# Fitting an antibody to the ATP-cone domain of NrdR

An arginine stands out on one helix of this target, offering a positive charge and a long flank for packing beside a stretch of small and hydrophobic residues. The target is the ATP-cone domain of the transcriptional repressor NrdR from Acidiphilium cryptum, and the binder is an antibody Fv. All structures and outcomes here are computed predictions, and real binding may differ.

Target sequence: LVVVKADQRRVAFDRDKLARSIRTALRKRPVDDERIERIVNGIVRKLEASGEAEIPSSEIGELVMDTLKEVDAVAYVRFASVYRDFREAKD

Starting antibody: VH: EVQLVQSGAEVKKPGESLKISCKGSGYTFTGYFIGWVRQMPGKGLEWMGIIYPEVNFIRYSPSFQGQVTISADKSITTAYLQWSSLKASDTAMYYCARYSGGKGFAADYWGQGTLVTVSS VL: DIVMTQTPLSSPVTLGQPASISCRSSQSLLDDFDVNLLSWLQQRPGQPPRLLIYKASNRFSGVPDRFSGSGAGTDFTLKISRVEAEDVGVYYCMQSIRLPYTFGGGTKVEIK

The predicted pose of the binder on its target:
């Protein structure tokens, strides 16, 4: 699975980066590690089921936001506002 | 159809309290952020703050932190903006707007505005 | 806070001619998923703002195709290909990448 960036660069899909982002959004929420793994695996399966060899980066972001919105509203709000703060390396 | 209907114009004196409202309809209220925007007479737009009613997540612009209170009542699909003690400098038009995550948190629907006039 | 700088402050335009409005941000508006979190609003005289463009280049529902947005990162442009009388008003850019959200100072478009 290949991710197409806004500048048309093609990079390999990084499952571990996705998993870390989701774990951060769900930090201190009542969602255990087993369920977090199922959420990550579910997102990966949805991306693979599209049949596309290449996926725009923006489609991944939308799918993560949609998934979190259904799973935990606090995590959704964190991802929607805080993943932009992830770039600033704040605790 | 998505609508945000704000409470009517207010004429107040300095020191008085005020709570204005923004009622949303035609969409799932708890699935969207609602924000408040000030426009002083003849001036541009100033972002005041935002609320996600589902979990009462509230953030203010630093310029308005401690100056106003943002809140919502999910049961009547209404967001509020509130002052405990108005100043003449609070005279402005106040808008509420809905922010859509699917549109990159663009403000896609706006209320009609509430004019607040504070004069002695 | 991200500072949004619009130019020009005022754009008098002959009816039927193009208009171009620039918005520059003090920080990149490109998120981790390569989406530019920049929108354009129009405020006609005496009316509330309305959304024109979201994610830098997507037209909102009901917005005529004479409006187009472009740009990335820190530099964005709104173009009106043929200005009509109903396009008179003040145009604002807004960033939504980082709280607090911030607006540009506005650009007044008027017919000369």
């Amino acid at each position: 699975l290949v991710v197409v960036k806004a500048d048309q660069r093609r990079v390999a899909f990084d499952r571990d980066k996705l998993a870390r982002s989701i774990r951060t959004a769900l930090r201190k929420r009542p969602v255990d590690d087993e369920r977090i793994e199922r959420i990550v695996n579910g997102i990966v399966r949805k991306l693979e089921a599209s049949g596309e060899a290449e996926i725009p980066s923006s489609e991944i972001g939308e799918l993560v936001m949609d998934t979190l919105k259904e799973v935990d509203a606090v995590a959704y709000v964190r991802f929607a506002s805080v993943y932009r703060d992830f770039r600033e390396a704040k605790d | 159809e998505v609508q945000l209907v704000q409470s009517g114009a207010e004429v107040k004196k300095p020191g008085e309290s005020l709570k204005i409202s923004c009622k949303g309809s035609g969409y799932t209220f708890t699935g969207y952020f609602i924000g408040w925007v000030r426009q002083m007479p003849g001036k541009g737009l100033e972002w005041m703050g935002i609320i996600y009613p589902e979990v009462n997540f509230i953030r203010y612009s630093p310029s308005f932190q401690g100056q106003v209170t943002i809140s919502a009542d999910k049961s009547i699909t209404t967001a509020y903006l509130q002052w405990s003690s108005l100043k003449a400098s609070d005279t402005a038009m106040y808008y509420c707007a809905r922010y859509s995550g699917g549109k990159g948190f663009a403000a896609d629907y706006w209320g009609q505005g509430t004019l607040v006039t504070v004069s002695s | 806070d991200i500072v949004m700088t619009q130019t020009p402050l005022s754009s008098p335009v002959t009816l039927g001619q193009p208009a171009s409005i620039s918005c520059r941000s003090s920080q990149s508006l490109l998120d981790d998923f390569d989406v530019n979190l920049l929108s354009w609003l129009q405020q006609r005289p005496g009316q509330p703002p309305r959304l024109l463009i979201y994610k830098a280049s997507n037209r909102f529902s009901g917005v005529p195709d004479r409006f187009s947005g472009s740009g990335a990162g820190t530099d964005f442009t709104l173009k009106i290909s043929r200005v009509e009388a109903e396009d008179v008003g003040v145009y604002y850019c807004m960033q939504s990448i980082r709280l607090p959200y911030t607006f540009g100072g506005g650009t007044k478009v008027e017919i000369k």

The prefixes H: and L: mark the heavy and light chains, and target residues have no prefix. Numbering is sequential along each chain. Each candidate is built on, and compared with, the best design so far, called the baseline.

At the start, the light chain meets that arginine, Arg84, and its first loop, CDR-L1, reaches Lys5, Ser57 and Phe79. The heavy chain's CDR-H2 covers Ala73 to Val77, while CDR-H3 rests on Met65 and Ala80.

## The light-chain loops

Changing L: aspartate 31 to valine is expected to give a much weaker binder. The aspartate only grazes Tyr83, yet with valine the complex cannot be placed reliably. So slight a contact does not explain the loss; the aspartate may help shape CDR-L1.

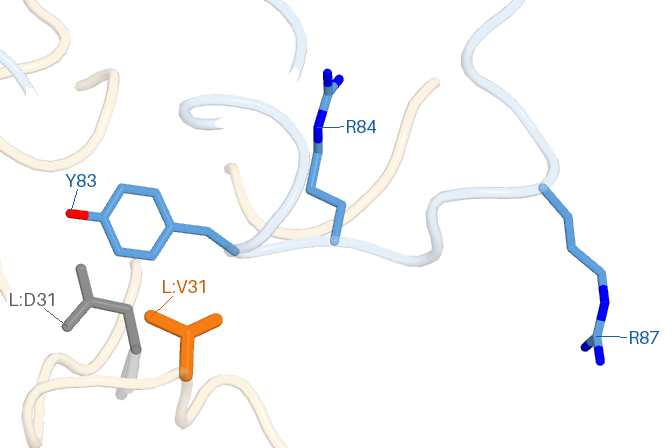
L: aspartate 31 to valine, with the old side chain gray, the new one orange, and target residues Tyr83, Arg84 and Arg87 blue. In every panel, a dashed line is a polar contact in that particular model; the text goes by what most predictions agree on, which may be fewer bonds.

With L: phenylalanine 33 to tyrosine, predicted binding is about the same, and the baseline stays. Both rings lie against Ile60, Gly61 and Phe79, and the new hydroxyl hydrogen-bonds to Ser21. However, the antibody shifts and H:Val55 leaves Ala73 and Val74, which may offset the added bond.

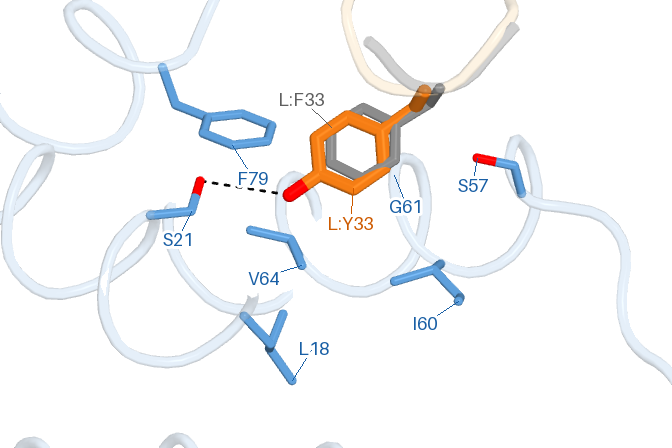
L: phenylalanine 33 to tyrosine, among Ser21, Ile60, Gly61 and Phe79.

A candidate pairing L: phenylalanine 33 to methionine with L: isoleucine 97 to aspartate is expected to bind far more weakly. It gives up a well-packed ring and puts a charge where isoleucine brushed Arg84. No dependable arrangement of the complex emerges, and either substitution could be responsible.

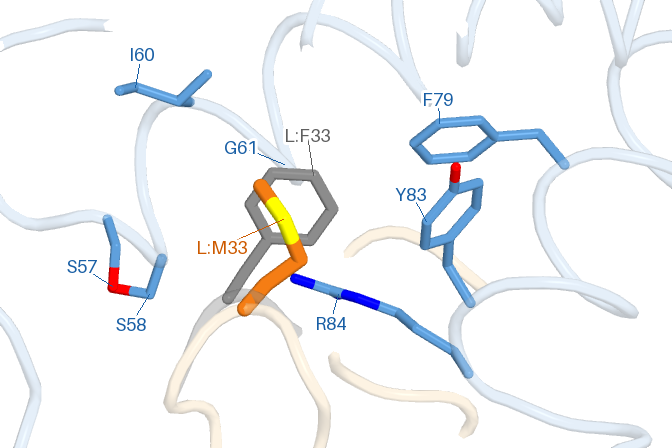
L: phenylalanine 33 to methionine, with Ser57, Ile60, Phe79 and Tyr83.

Reversing a charge, L: arginine 98 to glutamate, makes for a weaker predicted binder. The arginine forms a salt bridge with Asp85 and leans on Glu88, whereas glutamate merely skims Ser81. A negative side chain is probably unwelcome near these two acids.

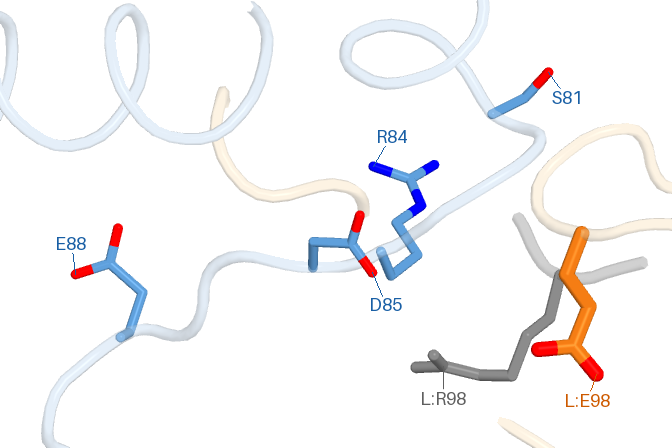
L: arginine 98 to glutamate, near Ser81, Asp85 and Glu88.

Substituting L: leucine 30 to methionine leaves expected binding essentially unchanged. A backbone hydrogen bond to Arg87 gives way to packing against Ala6. Nearby, L:Asp32 gains a hydrogen bond to Tyr83 while L:Asp34 loses one to Ser57, in what looks like an even trade.

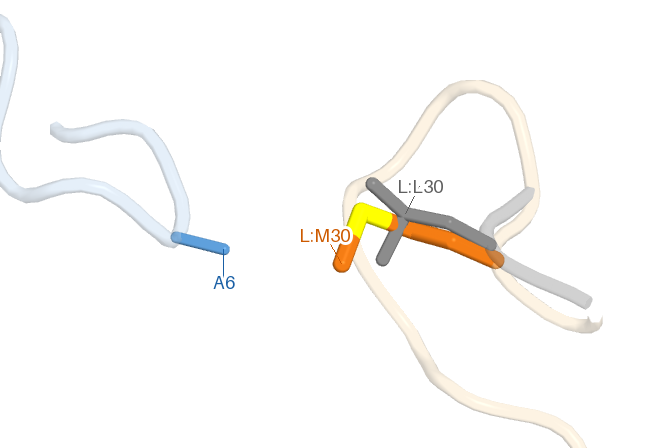
L: leucine 30 to methionine, beside Ala6.

Together, L: leucine 30 to methionine and L: phenylalanine 33 to tyrosine are also expected to match the baseline. The antibody shifts, the methionine finds no lasting partner, and the tyrosine packs in its usual place without bonding to Ser21. Contacts seen in single substitutions need not survive their combination.

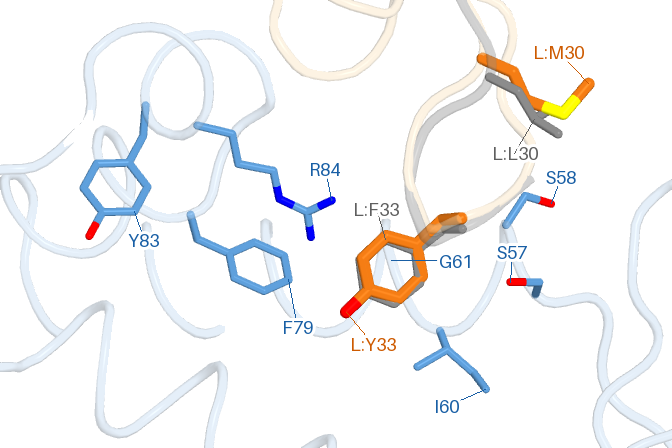
L: phenylalanine 33 to tyrosine and L: leucine 30 to methionine, with Ser57, Ile60 and Phe79.

## Both chains along the Ala80 helix

Combining H: phenylalanine 105 to tyrosine with L: leucine 30 to tryptophan yields a binder of similar predicted strength. The tyrosine keeps Ala80 and exchanges packing on Met65 for a hydrogen bond to Tyr76. The tryptophan reaches Ala6, but the backbone bond to Arg87 goes as the complex rearranges.

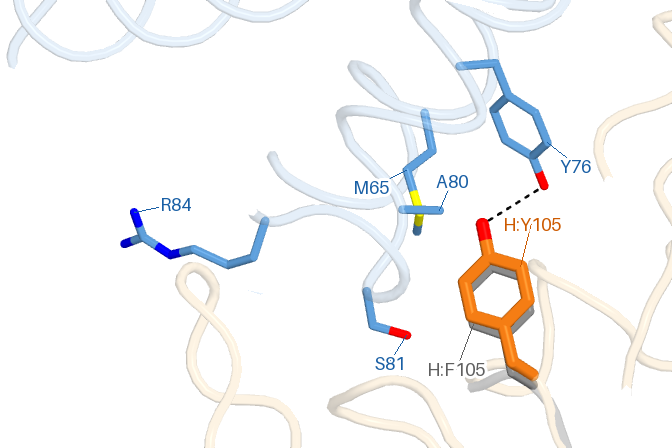
H: phenylalanine 105 to tyrosine, with Met65, Tyr76 and Ala80.

For H: serine 100 to glycine with L: arginine 98 to glutamine, expected binding again holds level, so the starting design remains the baseline. Neither residue at H:100 engages the target steadily, and the glutamine only brushes Ser81 and Arg84. The salt bridge to Asp85 thus seems dispensable, although a shifted binding position may compensate for it.

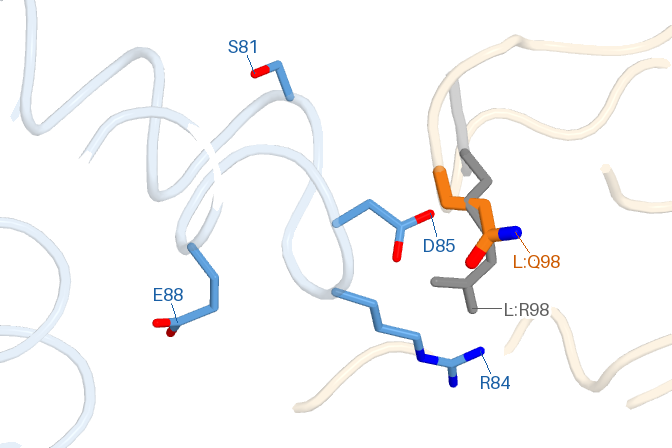
L: arginine 98 to glutamine, near Ser81, Arg84, Asp85 and Glu88.

The candidate with L: aspartate 32 to glycine and L: arginine 98 to glutamine is expected to be a slightly stronger binder, and both substitutions enter the baseline. The aspartate's packing on Tyr83 is replaced by glancing contacts, including Arg84 and Phe86, while the glutamine has no stable partner. These contacts do not account for the gain. Glycine may let the loop settle more easily, but its effect is not isolated.

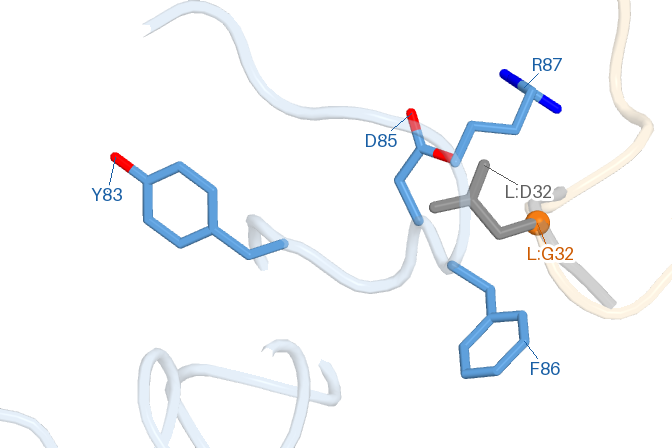
L: aspartate 32 to glycine, with Tyr83, Asp85, Phe86 and Arg87.

Changing H: phenylalanine 105 to leucine gives a stronger predicted binder and is carried forward. Where the ring lay against Met65 and Ala80, leucine sits on Ser81, and H:Phe57 picks up Val82. A smaller aliphatic side chain may fit better against the short side chains of this helix.

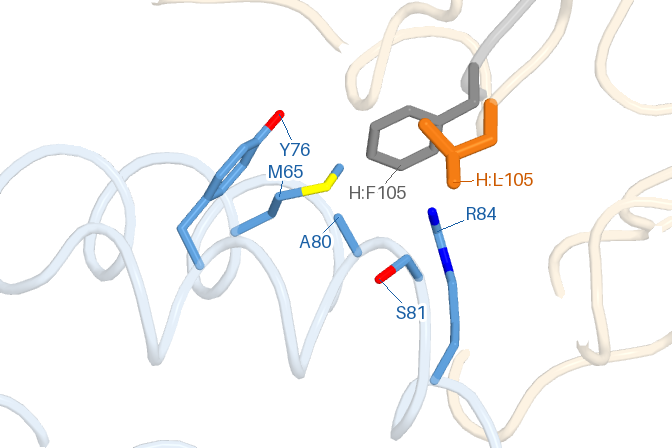
H: phenylalanine 105 to leucine, with Met65, Ala80 and Ser81.

With L: tyrosine 101 to phenylalanine, the antibody is expected to be a much weaker binder. The tyrosine hydrogen-bonds to the backbone of Ser81, while phenylalanine makes no sustained contact. The antibody moves, and H:Leu105 loses Ser81 too. Since only a hydroxyl is removed, that bond probably helps hold both chains in register on the helix.

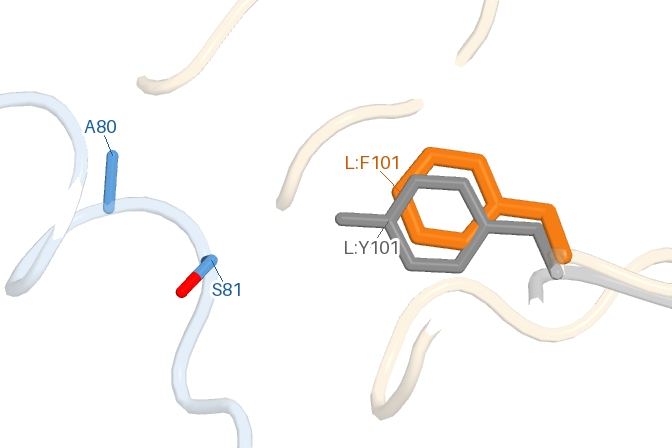
L: tyrosine 101 to phenylalanine, beside Ala80 and Ser81.

## CDR-L1 and CDR-H3, from Glu62 to Arg84

Pairing H: leucine 105 to glycine with L: aspartate 31 to asparagine greatly weakens predicted binding. In the current baseline, L:Asp31 forms a salt bridge with Arg84. Neutral asparagine cannot, although it packs there and bonds to the backbone of Tyr83. Glycine, meanwhile, gives up the packing on Ser81. Either loss, or both, could matter.

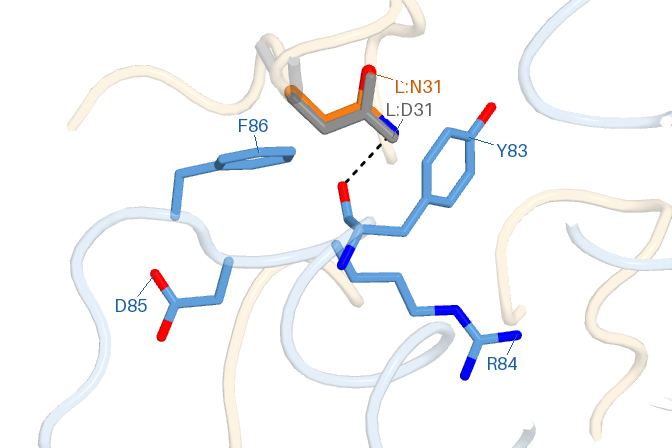
L: aspartate 31 to asparagine, with Tyr83, Arg84 and Phe86.

Substituting L: glycine 32 to methionine is expected to make a slightly weaker binder. Light touches become packing against Phe79, Arg84 and Phe86, plus a backbone bond to Arg84. Across the interface, though, H:Glu54 leaves Ala73 and H:Phe57 leaves Val82, so bulk here may disturb the heavy chain's seating.

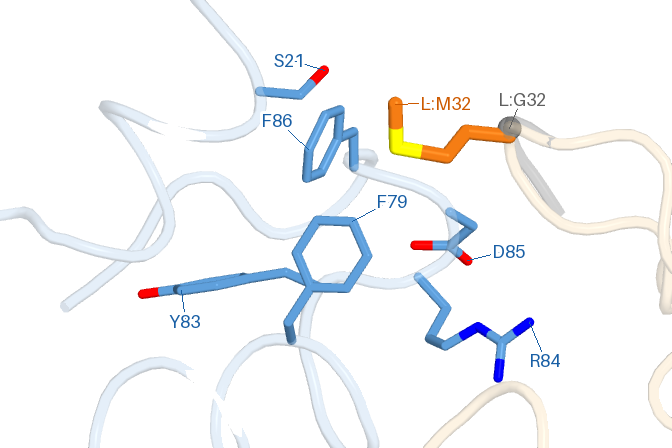
L: glycine 32 to methionine, among Phe79, Arg84 and Phe86.

When H: glycine 102 to methionine comes with L: lysine 55 to serine, predicted binding slips slightly. The methionine lies against Glu62 and Met65, where glycine scarcely reached Met65, but the serine loses the lysine's salt bridge to Glu62. The added packing may not quite repay the missing charge pair.

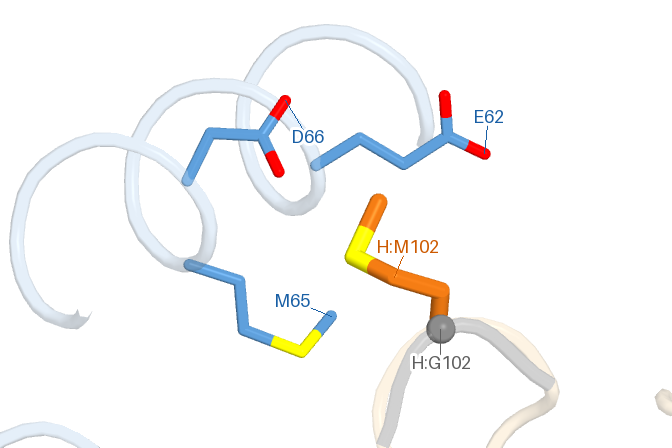
H: glycine 102 to methionine, near Glu62, Met65 and Asp66.

The candidate carrying H: leucine 105 to tyrosine is expected to be a weaker binder. Tyrosine contacts Met65, Ala80 and Arg84 and hydrogen-bonds to Tyr76, but it lacks leucine's packing on Ser81, and H:Phe57 loses Val82. As with phenylalanine, a ring seems to reach widely while suiting the overall fit less well.

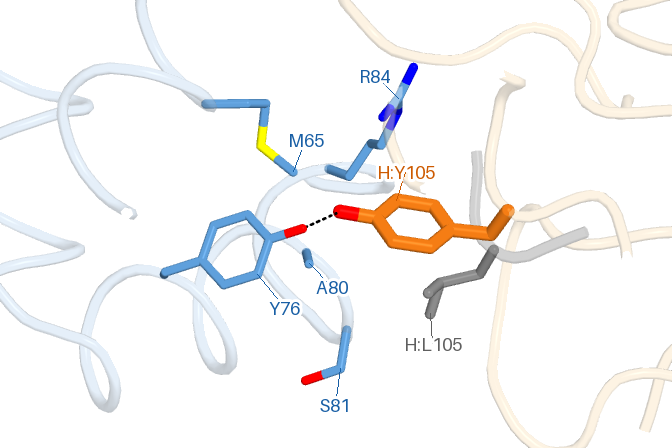
H: leucine 105 to tyrosine, with Met65, Tyr76, Ala80 and Arg84.

Changing L: aspartate 31 to glutamate weakens expected binding. The charge is preserved, yet the longer side chain rests on Tyr83 instead of pairing with Arg84, and CDR-H2 loses contacts with Ala73, Val74 and Val82. Charge alone appears insufficient here; length matters as well.

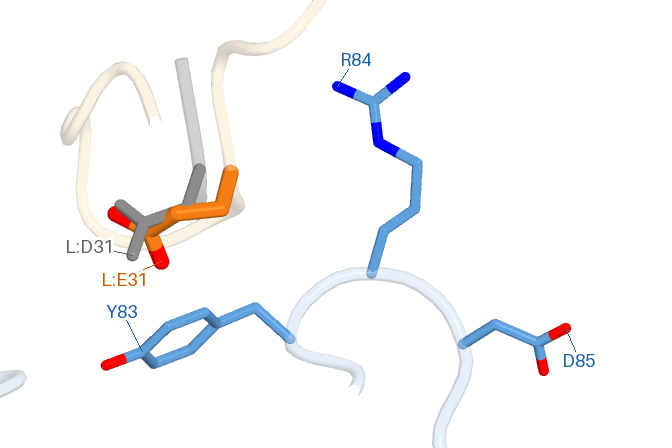
L: aspartate 31 to glutamate, with Tyr83, Arg84 and Asp85.

Combining H: leucine 105 to methionine with L: phenylalanine 33 to tyrosine is expected to give a stronger binder, and both are kept. Flexible methionine covers Ala80 as well as Ser81. The tyrosine retains the ring's packing and the backbone bonds to Ser57 and Ser58, and adds a hydrogen bond to Ser21. Tyrosine alone made little difference in the starting design and methionine is never tried alone, so the gain belongs to the pair.

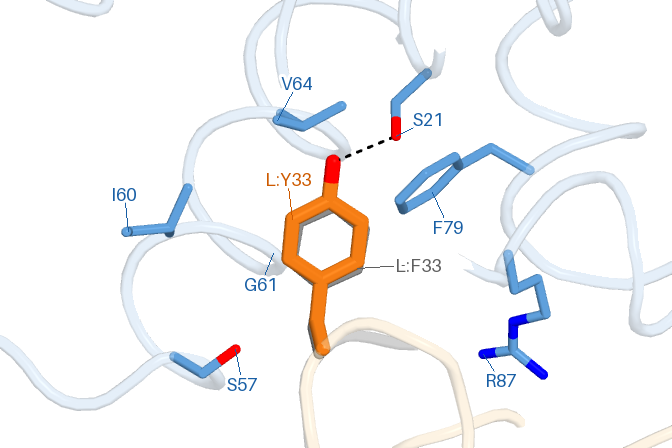
L: phenylalanine 33 to tyrosine, among Ser21, Ser57, Ile60 and Phe79.

## The whole interface

This candidate is the best overall and is expected to be a far stronger binder than the starting antibody. It differs from the start at H:Met105, L:Gly32, L:Tyr33 and L:Gln98.

Final antibody: VH: EVQLVQSGAEVKKPGESLKISCKGSGYTFTGYFIGWVRQMPGKGLEWMGIIYPEVNFIRYSPSFQGQVTISADKSITTAYLQWSSLKASDTAMYYCARYSGGKGMAADYWGQGTLVTVSS VL: DIVMTQTPLSSPVTLGQPASISCRSSQSLLDGYDVNLLSWLQQRPGQPPRLLIYKASNRFSGVPDRFSGSGAGTDFTLKISRVEAEDVGVYYCMQSIQLPYTFGGGTKVEIK

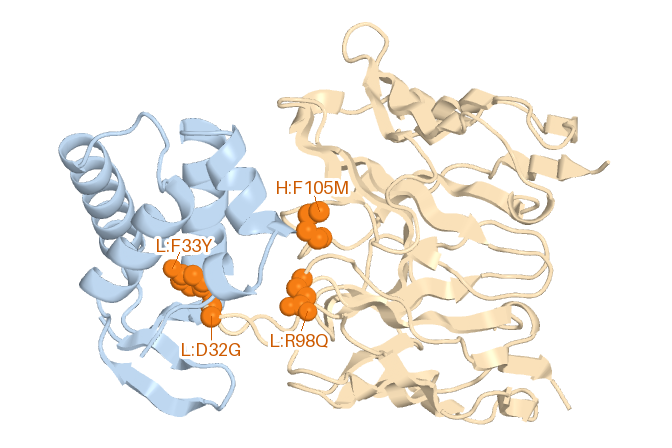
The final complex, with the target pale blue, the antibody pale orange, and side chains that differ from the start as orange spheres.

Along the helix from Val77 to Val82, the predictions favor hydrophobic cover with a polar anchor. H:Phe33, H:Tyr52, H:Phe57 and L:Leu99 supply packing, and the hydroxyl of L:Tyr101 holds the backbone of Ser81. At H:105 they favor a medium-sized nonpolar side chain, leucine or methionine, over an aromatic ring.

In CDR-L1, the favored designs keep an aromatic ring at L:33 against Ile60, Gly61 and Phe79, where tyrosine can also reach Ser21. They have glycine at L:32 and aspartate at L:31, although that aspartate's salt bridge to Arg84 is not among the final design's contacts. L:Asp34 and L:Lys55 meet the opposite charges of Lys5 and Glu62, though neither is tested alone.

The predictions argue against removing the L:101 hydroxyl, replacing L:Asp31 even with glutamate, or placing an acid at L:98, where neutral glutamine is tolerated. They also give little reward to bulk that adds local contacts while loosening others across the interface.